Scientist: The target is a DUF3304 domain-containing protein from the Telluria group, with this sequence: MAMKRIHEVWLRWCLFVVVGLSLTACEPEITHIELCGLNYTSNHIGFFVNGAAGADITPHAGGGGFVCCVGLPKRWRKGLQVTVRWRDDEQHPDVWKEKIVEVPRYEPSDIGFFAVHFYPDDSIKVLVTTKMAGYPGYPYPRPPKE

The starting minibinder is: MSKERKWKVFDRMLAIRKKLRKKGSDENFFEFNDELFKVIDDEDLSDEEIEKKLKEILKKYPKYEKYFNEIFKE

Backbone model:
């Protein structure tokens, strides 16, 4: 009788493990897309997104220098975030700034590259897009030259 | 060049880049593409300066002439 009860508990445990493994196998599908930065500051910027390095960005410039790659879900979900780390890599190369930034909703057809916009007040805006800044409907302006 | 043409050129560059990234294209194409982008993105260049710089880039990367022609076709 004790061996029967232990067997039933063991069988339930095994079923629980199998179900748990199946649930973890339902992870969202991930796509890897290139990074680019847009620099609205007077500083030379070096940056990372979720540990993926972007190309350094000269002051008042950007929209090119694509670097592979950051992982993002193919389907956007509410609360999707990335960690952006950046520095003034000329004047203060030992000082890192970091922000957790919410990713605006994107559809699969928007998936081209991941654009990171750096502002003088240390605000960060990100976008999954197929278009360059300045294209009609792009939510942020081009970096001004001066 | 007009802003509308620049947007078409950017769209073509990005579409080709996306296709070749999937195929695992060589790194020299991405350098070529980045050099083109810098020229087209520079709002201070005259049309003559753009043409001169694009010709210099093509001389540096003659292997990619078919992509150059696709990007800049009328």
């Amino acid at each position: 009788m004790a061996m029967k009860r232990i067997h039933e508990v063991w069988l339930r445990w095994c079923l629980f493990v199998v179900v748990g493994l199946s649930l973890t196998a339902c992870e969202p599908e991930i796509t890897h897309i290139e990074l680019c930065g847009l620099n609205y500051t007077s500083n030379h910027i070096g940056f990372f997104v979720n540990g993926a390095a972007g190309a350094d960005i000269t002051p008042h410039a950007g929209g090119g220098g694509f670097v592979c790659c950051v992982g993002l879900p193919k389907r956007w979900r509410k609360g999707l975030q990335v960690t952006v780390r950046w520095r003034d890599d000329e004047q203060h190369p030992d000082v890192w700034k970091e922000k957790i930034v919410e990713v605006p909703r994107y559809e699969p057809s928007d998936i081209g590259f991941f654009a990171v916009h750096f502002y003088p007040d240390d605000s960060i805006k990100v976008l999954v897009t197929t278009k360059m800044a300045g294209y009609p409907g792009y939510p942020y302006p081009r970096p001004p030259k001066e | 060049m007009s802003k509308e043409r620049k947007w078409k050129v950017f769209d073509r560059m990005l579409a080709i880049r996306k296709k070749l990234r999937k195929k695992g294209s060589d790194e020299n194409f991405f350098e070529f593409n980045d050099e083109l982008f810098k020229v087209i993105d520079d709002e201070d260049l005259s049309d003559e300066e753009i043409e001169k710089k694009l010709k210099e880039i093509l001389k540096k990367y003659p292997k990619y002439e078919k992509y150059f022609n696709e990007i800049f076709k009328e």

All structures and binding effects here are model predictions, so experiments might show something different.

The first step is D34N, in the binder's second helix. What happens?

Colleague: Binder Asp34 only grazes the target's Gly65 and Phe66. The mutation is a large predicted gain, and this design becomes the current lead. Asn34 rests against Gly65 and hydrogen-bonds to the Phe66 backbone, probably because an amide can donate a hydrogen bond where a carboxylate cannot. Binder Trp7 also gains contact with target Met132, and binder Phe10 with target Phe66 and Phe113.

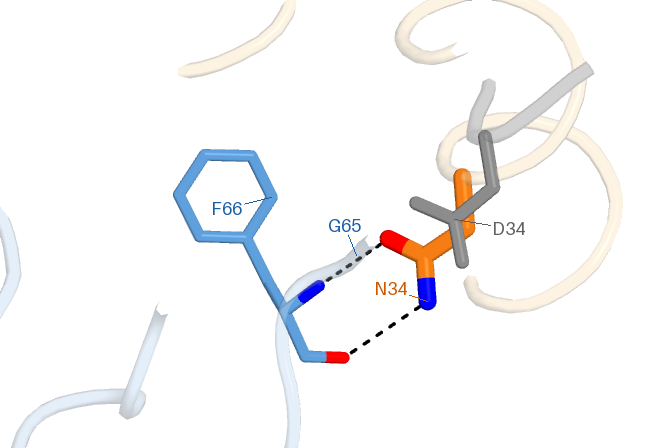
D34N, with the old side chain in gray, the new one in orange, and target Gly65 and Phe66 in blue. In every panel, a dashed line is a polar contact in that particular model; the text follows the consensus of the predictions, so the two can differ.

Scientist: What about adding R17M, E31D and K38A together?

Colleague: Arg17, in the binder's first helix, forms a salt bridge with target Glu34 and touches Phe66. In its second helix, Glu31 has no lasting contact, while Lys38 hydrogen-bonds to the backbone of target Gly64. The modelled interface improves, and all three mutations are carried forward. Met17 lies against Glu34 and Phe66, while Asp31 and Ala38 have no steady partners. Binder Arg21 leaves target Cys68 and picks up His32 and Ile33. That rearrangement may help, but no single mutation can take the credit.

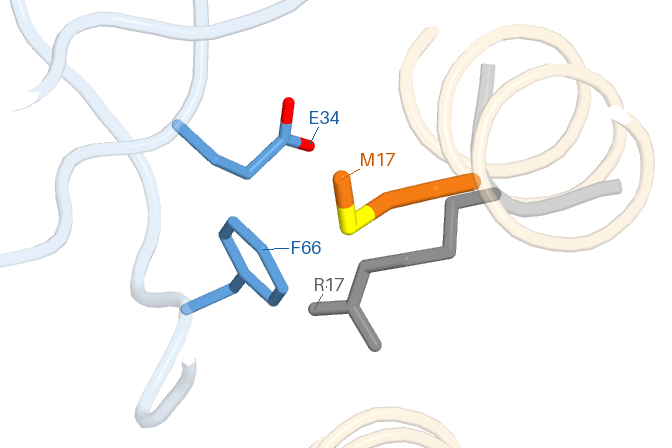
R17M beside target Glu34 and Phe66.

Scientist: How does F37Q fare?

Colleague: Phe37, in the binder's second helix, sits against target Gly63, Gly64, Phe66 and Met132. Glutamine is strongly disfavored by the calculation. No reliable arrangement of the complex emerges, so there are no new contacts to read. A polar amide is presumably a poor substitute for a ring on this largely nonpolar patch.

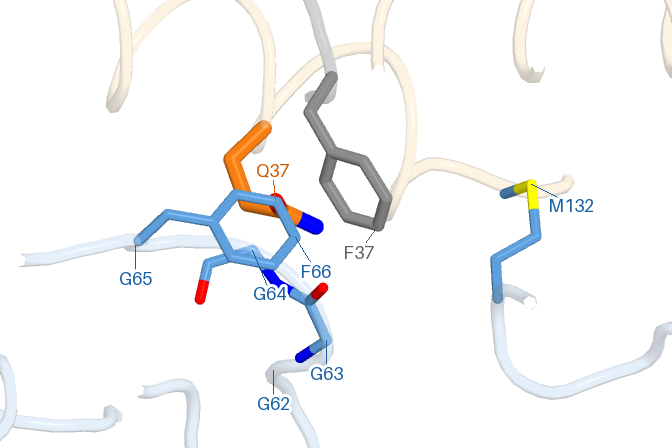
F37Q laid onto the earlier design's pose, near target Gly62 through Phe66 and Met132.

Scientist: And R21F, in the first helix?

Colleague: Binder Arg21 makes a salt bridge with target Glu34, hydrogen-bonds to the backbones of His32 and Gly112, and touches Ile33 and Cys69. Replacing it is a large predicted loss. The binder's placement becomes uncertain, plausibly because phenylalanine offers neither the charge nor the hydrogen-bond donors of arginine.

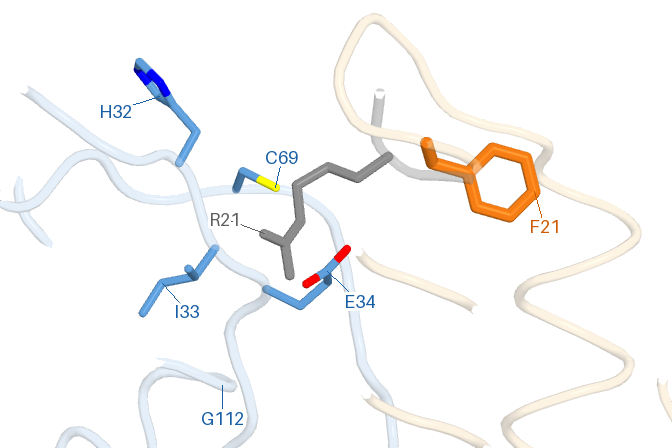
R21F overlaid on the earlier design's pose, with target His32, Ile33, Glu34, Cys69 and Gly112.

Scientist: The next step combines L14F, N34M and F37S.

Colleague: Leu14, in the binder's first helix, touches target Phe113 and Thr130. Binder Asn34 hydrogen-bonds to the target backbone at Gly65 and Phe66, and binder Phe37 covers the patch around Phe66 and Met132. The modelled interface deteriorates sharply, with no dependable docking. Losing both the amide and the ring could be responsible, though the effects cannot be separated.

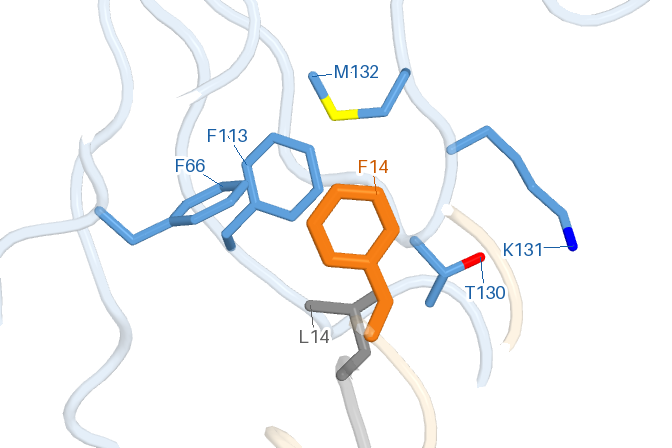
L14F among target Phe66, Phe113, Thr130, Lys131 and Met132.

Scientist: What does F37L do by itself?

Colleague: It replaces the binder ring that lies on target Gly63, Gly64, Phe66 and Met132, and is predicted to be deleterious. Leu37 keeps only the Phe66 contact. The penalty is smaller than with glutamine, suggesting that nonpolar character helps here but shape matters too.

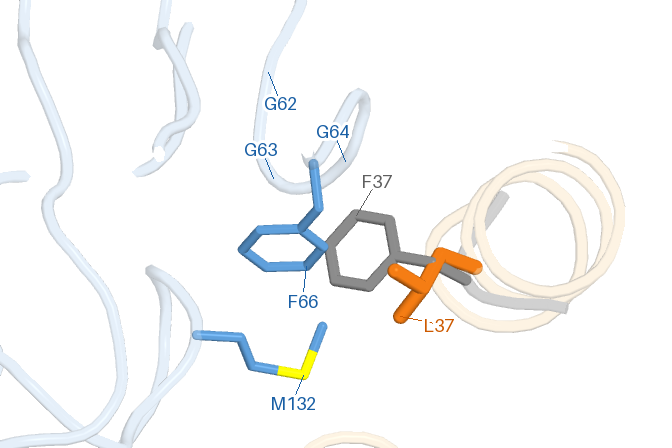
F37L with target Gly62, Gly63, Gly64, Phe66 and Met132.

Scientist: Suppose R21V, F30Y and N34S come together.

Colleague: Binder Arg21 pairs with target Glu34, and binder Asn34 bonds to the target backbone at Gly65 and Phe66. Phe30, in the binder's second helix, leans on target Glu34, Phe66 and Cys68. The calculation heavily disfavors this set. Val21 hardly reaches Glu34, Tyr30 hydrogen-bonds to it, and Ser34 retains the bond to Gly65. Binder Lys18 now forms a salt bridge with Glu34, apparently without making up for the losses. Removing the arginine is a plausible cause, given R21F.

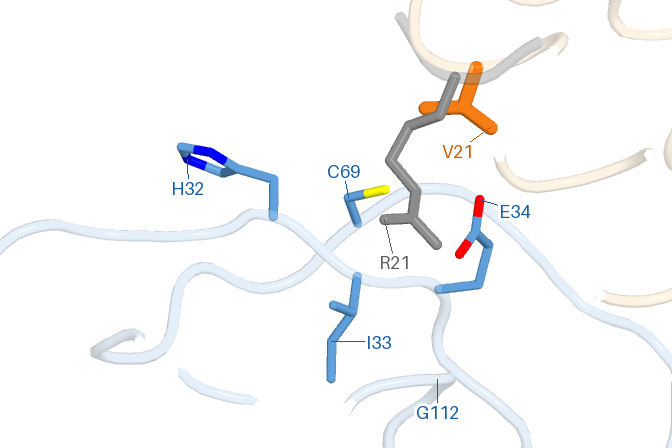
R21V near target His32, Ile33, Glu34, Cys69 and Gly112.

Scientist: What about E74N, at the binder's C-terminus?

Colleague: Glu74 has no persistent contact with the target. The mutation is predicted to be neutral, and the current lead stays. Asn74 finds no partner either, which probably explains the indifference.

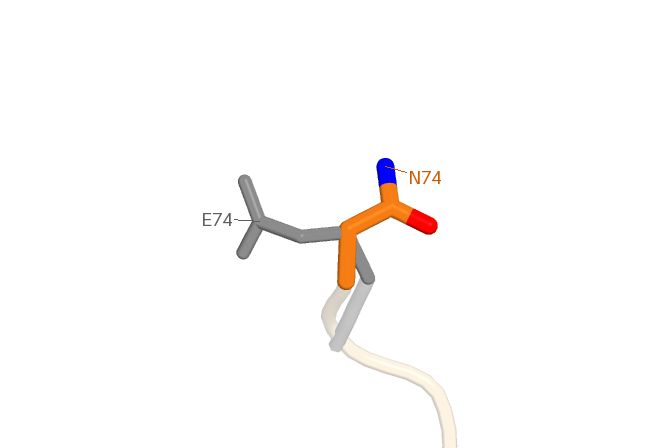
E74N, with no target residue close enough to be drawn.

Scientist: And F30Y alone?

Colleague: Binder Phe30 rests on target Glu34, Phe66 and Cys68. Tyrosine is predicted to be beneficial and joins the current lead. Its ring stays against Glu34 and Cys68, and it adds a hydrogen bond to Glu34, although binder Arg21 loses its bond to target Gly112. The hydroxyl likely suits a position beside a carboxylate. So the earlier combination concealed a mutation that is favored on its own.

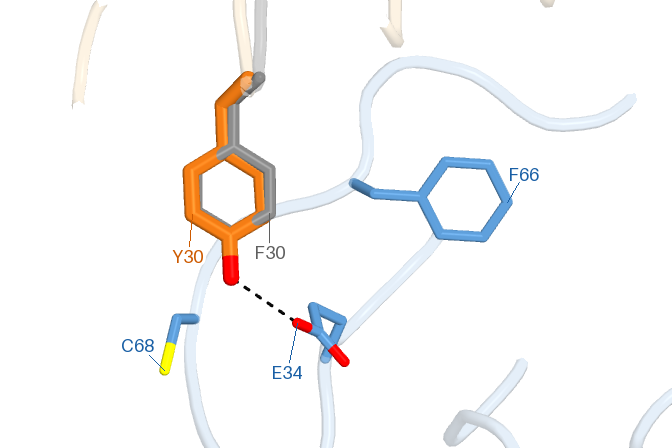
F30Y beside target Glu34, Phe66 and Cys68.

Scientist: What follows from F10A, in the first helix?

Colleague: Binder Phe10 nestles among target Phe66, Phe113, Lys131 and Met132. The result is a predicted loss. Ala10 reaches only Met132, and binder Leu14 trades target Gly112 and Thr130 for Phe66. A methyl group probably leaves too much of this nonpolar space unfilled.

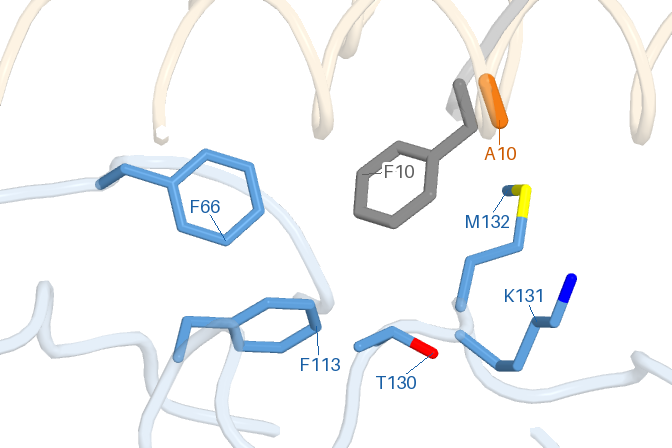
F10A among target Phe66, Phe113, Thr130, Lys131 and Met132.

Scientist: Now take D11N, N33Q and D41S.

Colleague: Binder Asp11 forms a salt bridge with target Lys131, and binder Asn33 just brushes target Phe66. Asp41, at the end of the binder's second helix, touches target Met132 and holds Arg142 through a salt bridge and a backbone hydrogen bond. Together the mutations are predicted to be strongly deleterious. Asn11 has no stable contact, Gln33 remains marginal, and Ser41 scarcely meets Arg142. Removing acids that face positive target residues is the likely cost, but their separate shares are unknown.

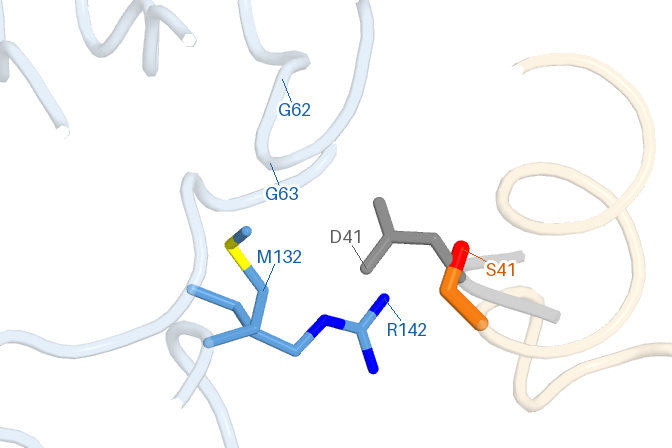
D41S with target Gly62, Gly63, Met132 and Arg142.

Scientist: How does N34T compare with the current lead?

Colleague: Binder Asn34 touches target Gly65 and hydrogen-bonds to the Phe66 backbone. Threonine is disfavored by the calculation. It makes the same contacts, so they don't explain the result. One possibility is that its branching close to the backbone suits this helical position less well.

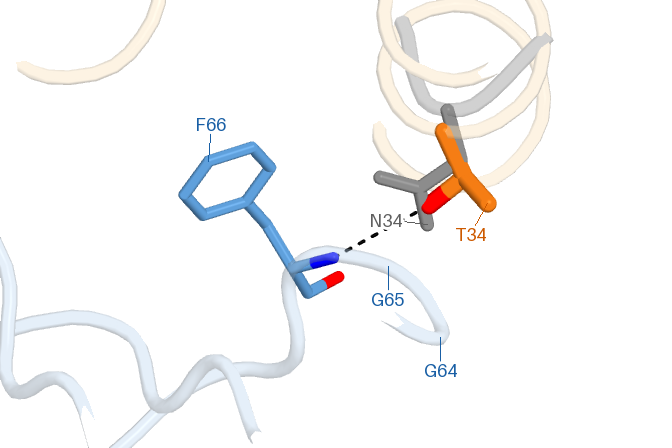
N34T beside target Gly64, Gly65 and Phe66.

Scientist: What of L20M, N33L and F37I?

Colleague: On the binder, Leu20 has no regular target partner, Asn33 skims target Phe66, and Phe37 now contacts target Phe66 and Met132. The modelled interface is about as good as before, and the set is not kept. Met20 and Leu33 make no steady contacts, while Ile37 preserves those of the ring. Isoleucine seems an adequate nonpolar substitute, at least in this company.

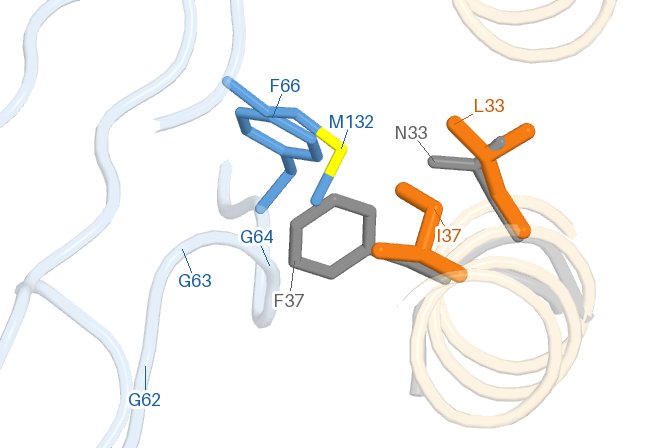
F37I and N33L near target Gly62 through Gly64, Phe66 and Met132.

Scientist: And F10Y, F37L and D42T in one step?

Colleague: Binder Phe10 touches target Phe66, Phe113, Lys131 and Met132, sharing Phe66 and Met132 with binder Phe37. Asp42, in a binder loop, has no lasting contact. The predicted loss is large. Tyr10 keeps only Met132, Leu37 only Phe66, and Thr42 stays unengaged. Binder Asp41 also loses its Met132 contact and its backbone bond to target Arg142. F37L was already disfavored alone, and a hydroxyl in the nonpolar surroundings of position 10 may add to the cost.

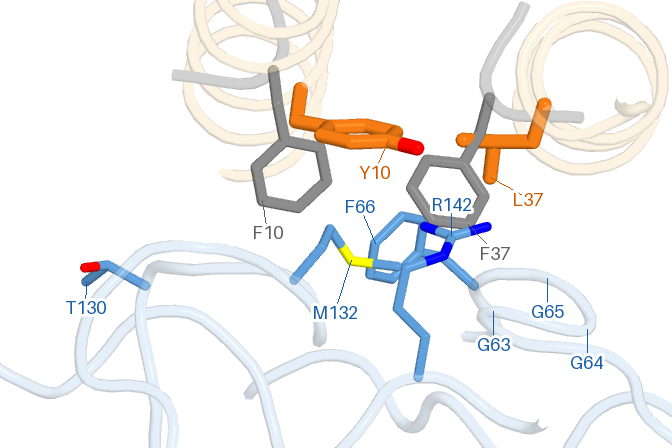
F10Y and F37L with target Gly63 through Phe66, Thr130, Met132 and Arg142.

Scientist: What if F10Y comes with R21L and N34T?

Colleague: Besides the Phe10 ring against target Phe66 and Phe113, this replaces binder Arg21, which bonds to target His32 and Glu34, and binder Asn34, which bonds to the Phe66 backbone. The modelled interface deteriorates greatly, and the binder cannot be placed with confidence. N34T alone was disfavored and leucine cannot form a salt bridge, so several penalties may be accumulating.

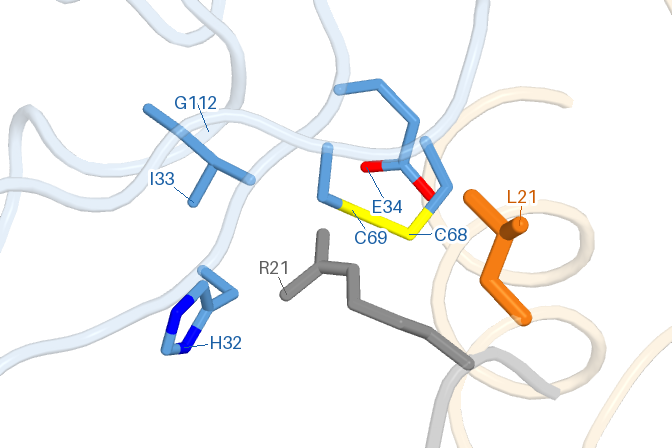
R21L laid onto the earlier design's pose, near target His32, Ile33, Glu34, Cys68, Cys69 and Gly112.

Scientist: Next come Y30L, F37A and D41E.

Colleague: Binder Tyr30 hydrogen-bonds to target Glu34, binder Phe37 lies on target Phe66 and Met132, and binder Asp41 pairs with target Arg142. This combination is strongly disfavored. Leu30 and Ala37 make only glancing contacts. Glu41 reaches target Gly63 and Gly64 and keeps the backbone bond to Arg142, but not the salt bridge. Losing both rings probably removes much of the second helix's packing, though no mutation is isolated here.

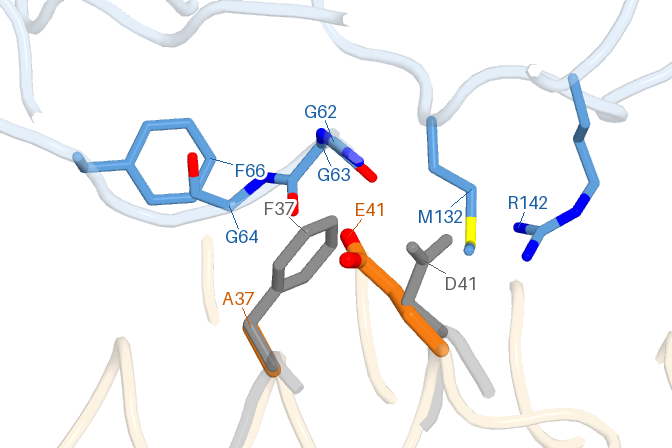
D41E and F37A with target Gly62 through Gly64, Phe66, Met132 and Arg142.

Scientist: What does E43D do?

Colleague: Glu43, in the loop after the binder's second helix, lies against target Arg142 in a salt bridge. The calculation shows no clear preference, so the current lead stands. Asp43 packs less but keeps the salt bridge, suggesting that either length of acid can serve here.

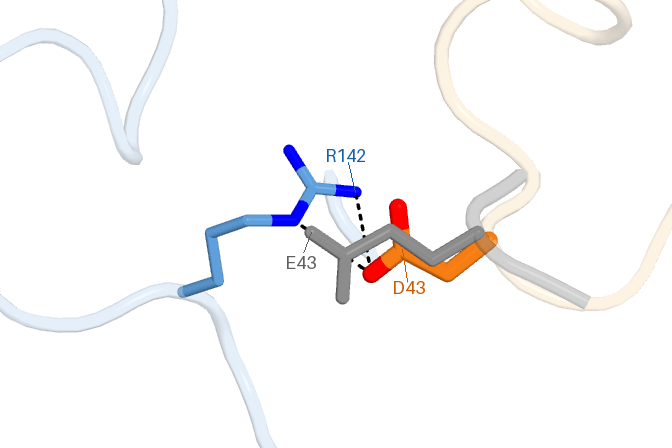
E43D beside target Arg142.

Scientist: And F37Y?

Colleague: Binder Phe37 sits on target Phe66 and Met132. Tyrosine is predicted to be neutral and is not adopted. Tyr37 retains only Phe66, just as the disfavored leucine did, so contacts alone don't separate them. The ring's bulk and shape may fill the space better.

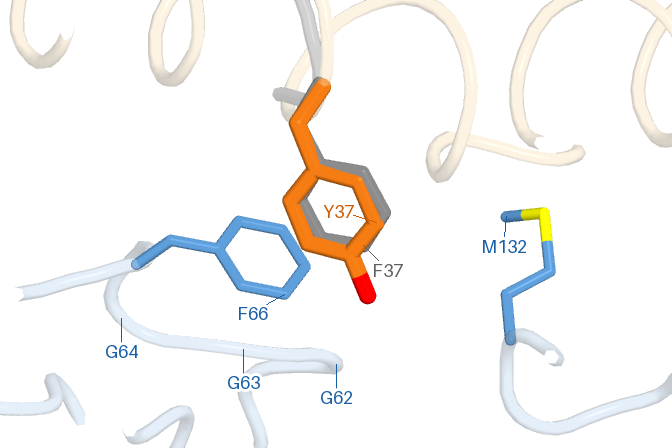
F37Y near target Gly62, Gly63, Gly64, Phe66 and Met132.

Scientist: How about L14W?

Colleague: Binder Leu14 touches target Gly112 and Thr130 in the current lead. The mutation is a predicted loss. Trp14 reaches target Glu34, Phe66, Gly112 and Phe113 and hydrogen-bonds to the Gly112 backbone. However, binder Met17 loses Phe66 and binder Arg21 loses target Cys69, so the large ring may gain its contacts by crowding its neighbors.

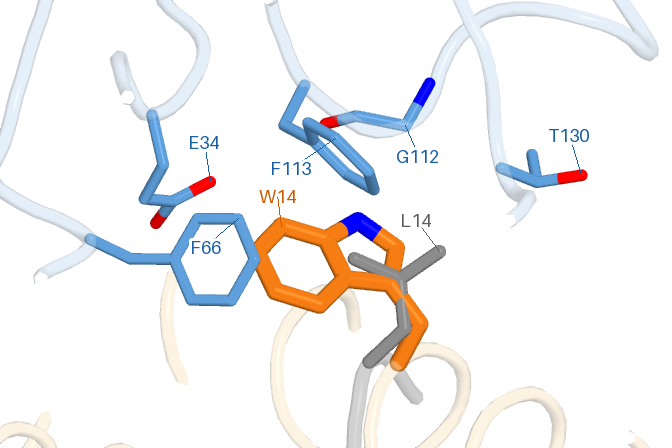
L14W among target Glu34, Phe66, Gly112, Phe113 and Thr130.

Scientist: Which design comes out best overall?

Colleague: The one carrying R17M, F30Y, E31D, D34N and K38A. It is a large predicted gain over the start, with a confidently modelled interface. Its sequence is: MSKERKWKVFDRMLAIMKKLRKKGSDENFYDFNNELFAVIDDEDLSDEEIEKKLKEILKKYPKYEKYFNEIFKE

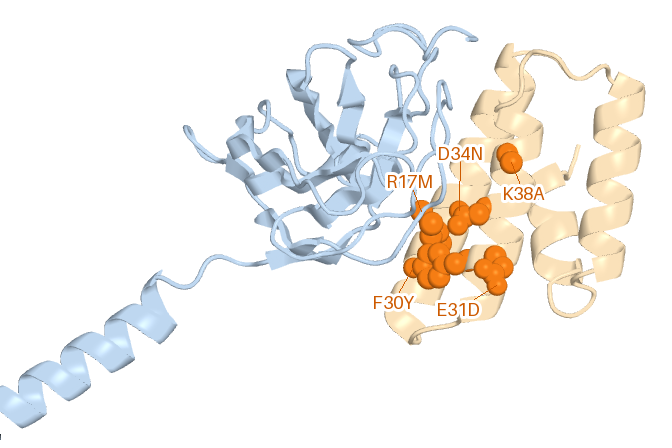
The whole final complex, with the target in pale blue, the binder in pale orange, and side chains that differ from the start as orange spheres.

Scientist: So what does this target want from a binder?

Colleague: The predictions favor a nonpolar center over target Phe66, Phe113 and Met132, flanked by specific polar partners. On the binder, Trp7, Phe10, Leu14, Met17 and Phe37 supply the packing in and around that center. Position 10 does best with phenylalanine among the residues tried, and position 14 with the moderately sized leucine. Position 37 accepts phenylalanine or tyrosine, and isoleucine in one combination.

Among the polar partners, the clearest preference is for asparagine at binder position 34, facing the target backbone at Gly65 and Phe66. Target Glu34 is best met by binder Arg21 and the hydroxyl of Tyr30. Binder acids at positions 11, 41, 43 and 44 complement target Lys131, Arg142 and Lys145, although the case for Asp44, like that for Trp7, rests on modelled contacts alone.

The calculations argue against replacing the binder's Arg21, shrinking Phe10, putting tryptophan at 14, using aspartate or threonine at 34, or placing glutamine or leucine at 37. Small residues at 37 and removal of the acids at 11 and 41 also look unfavorable, though that evidence comes only from combined mutations.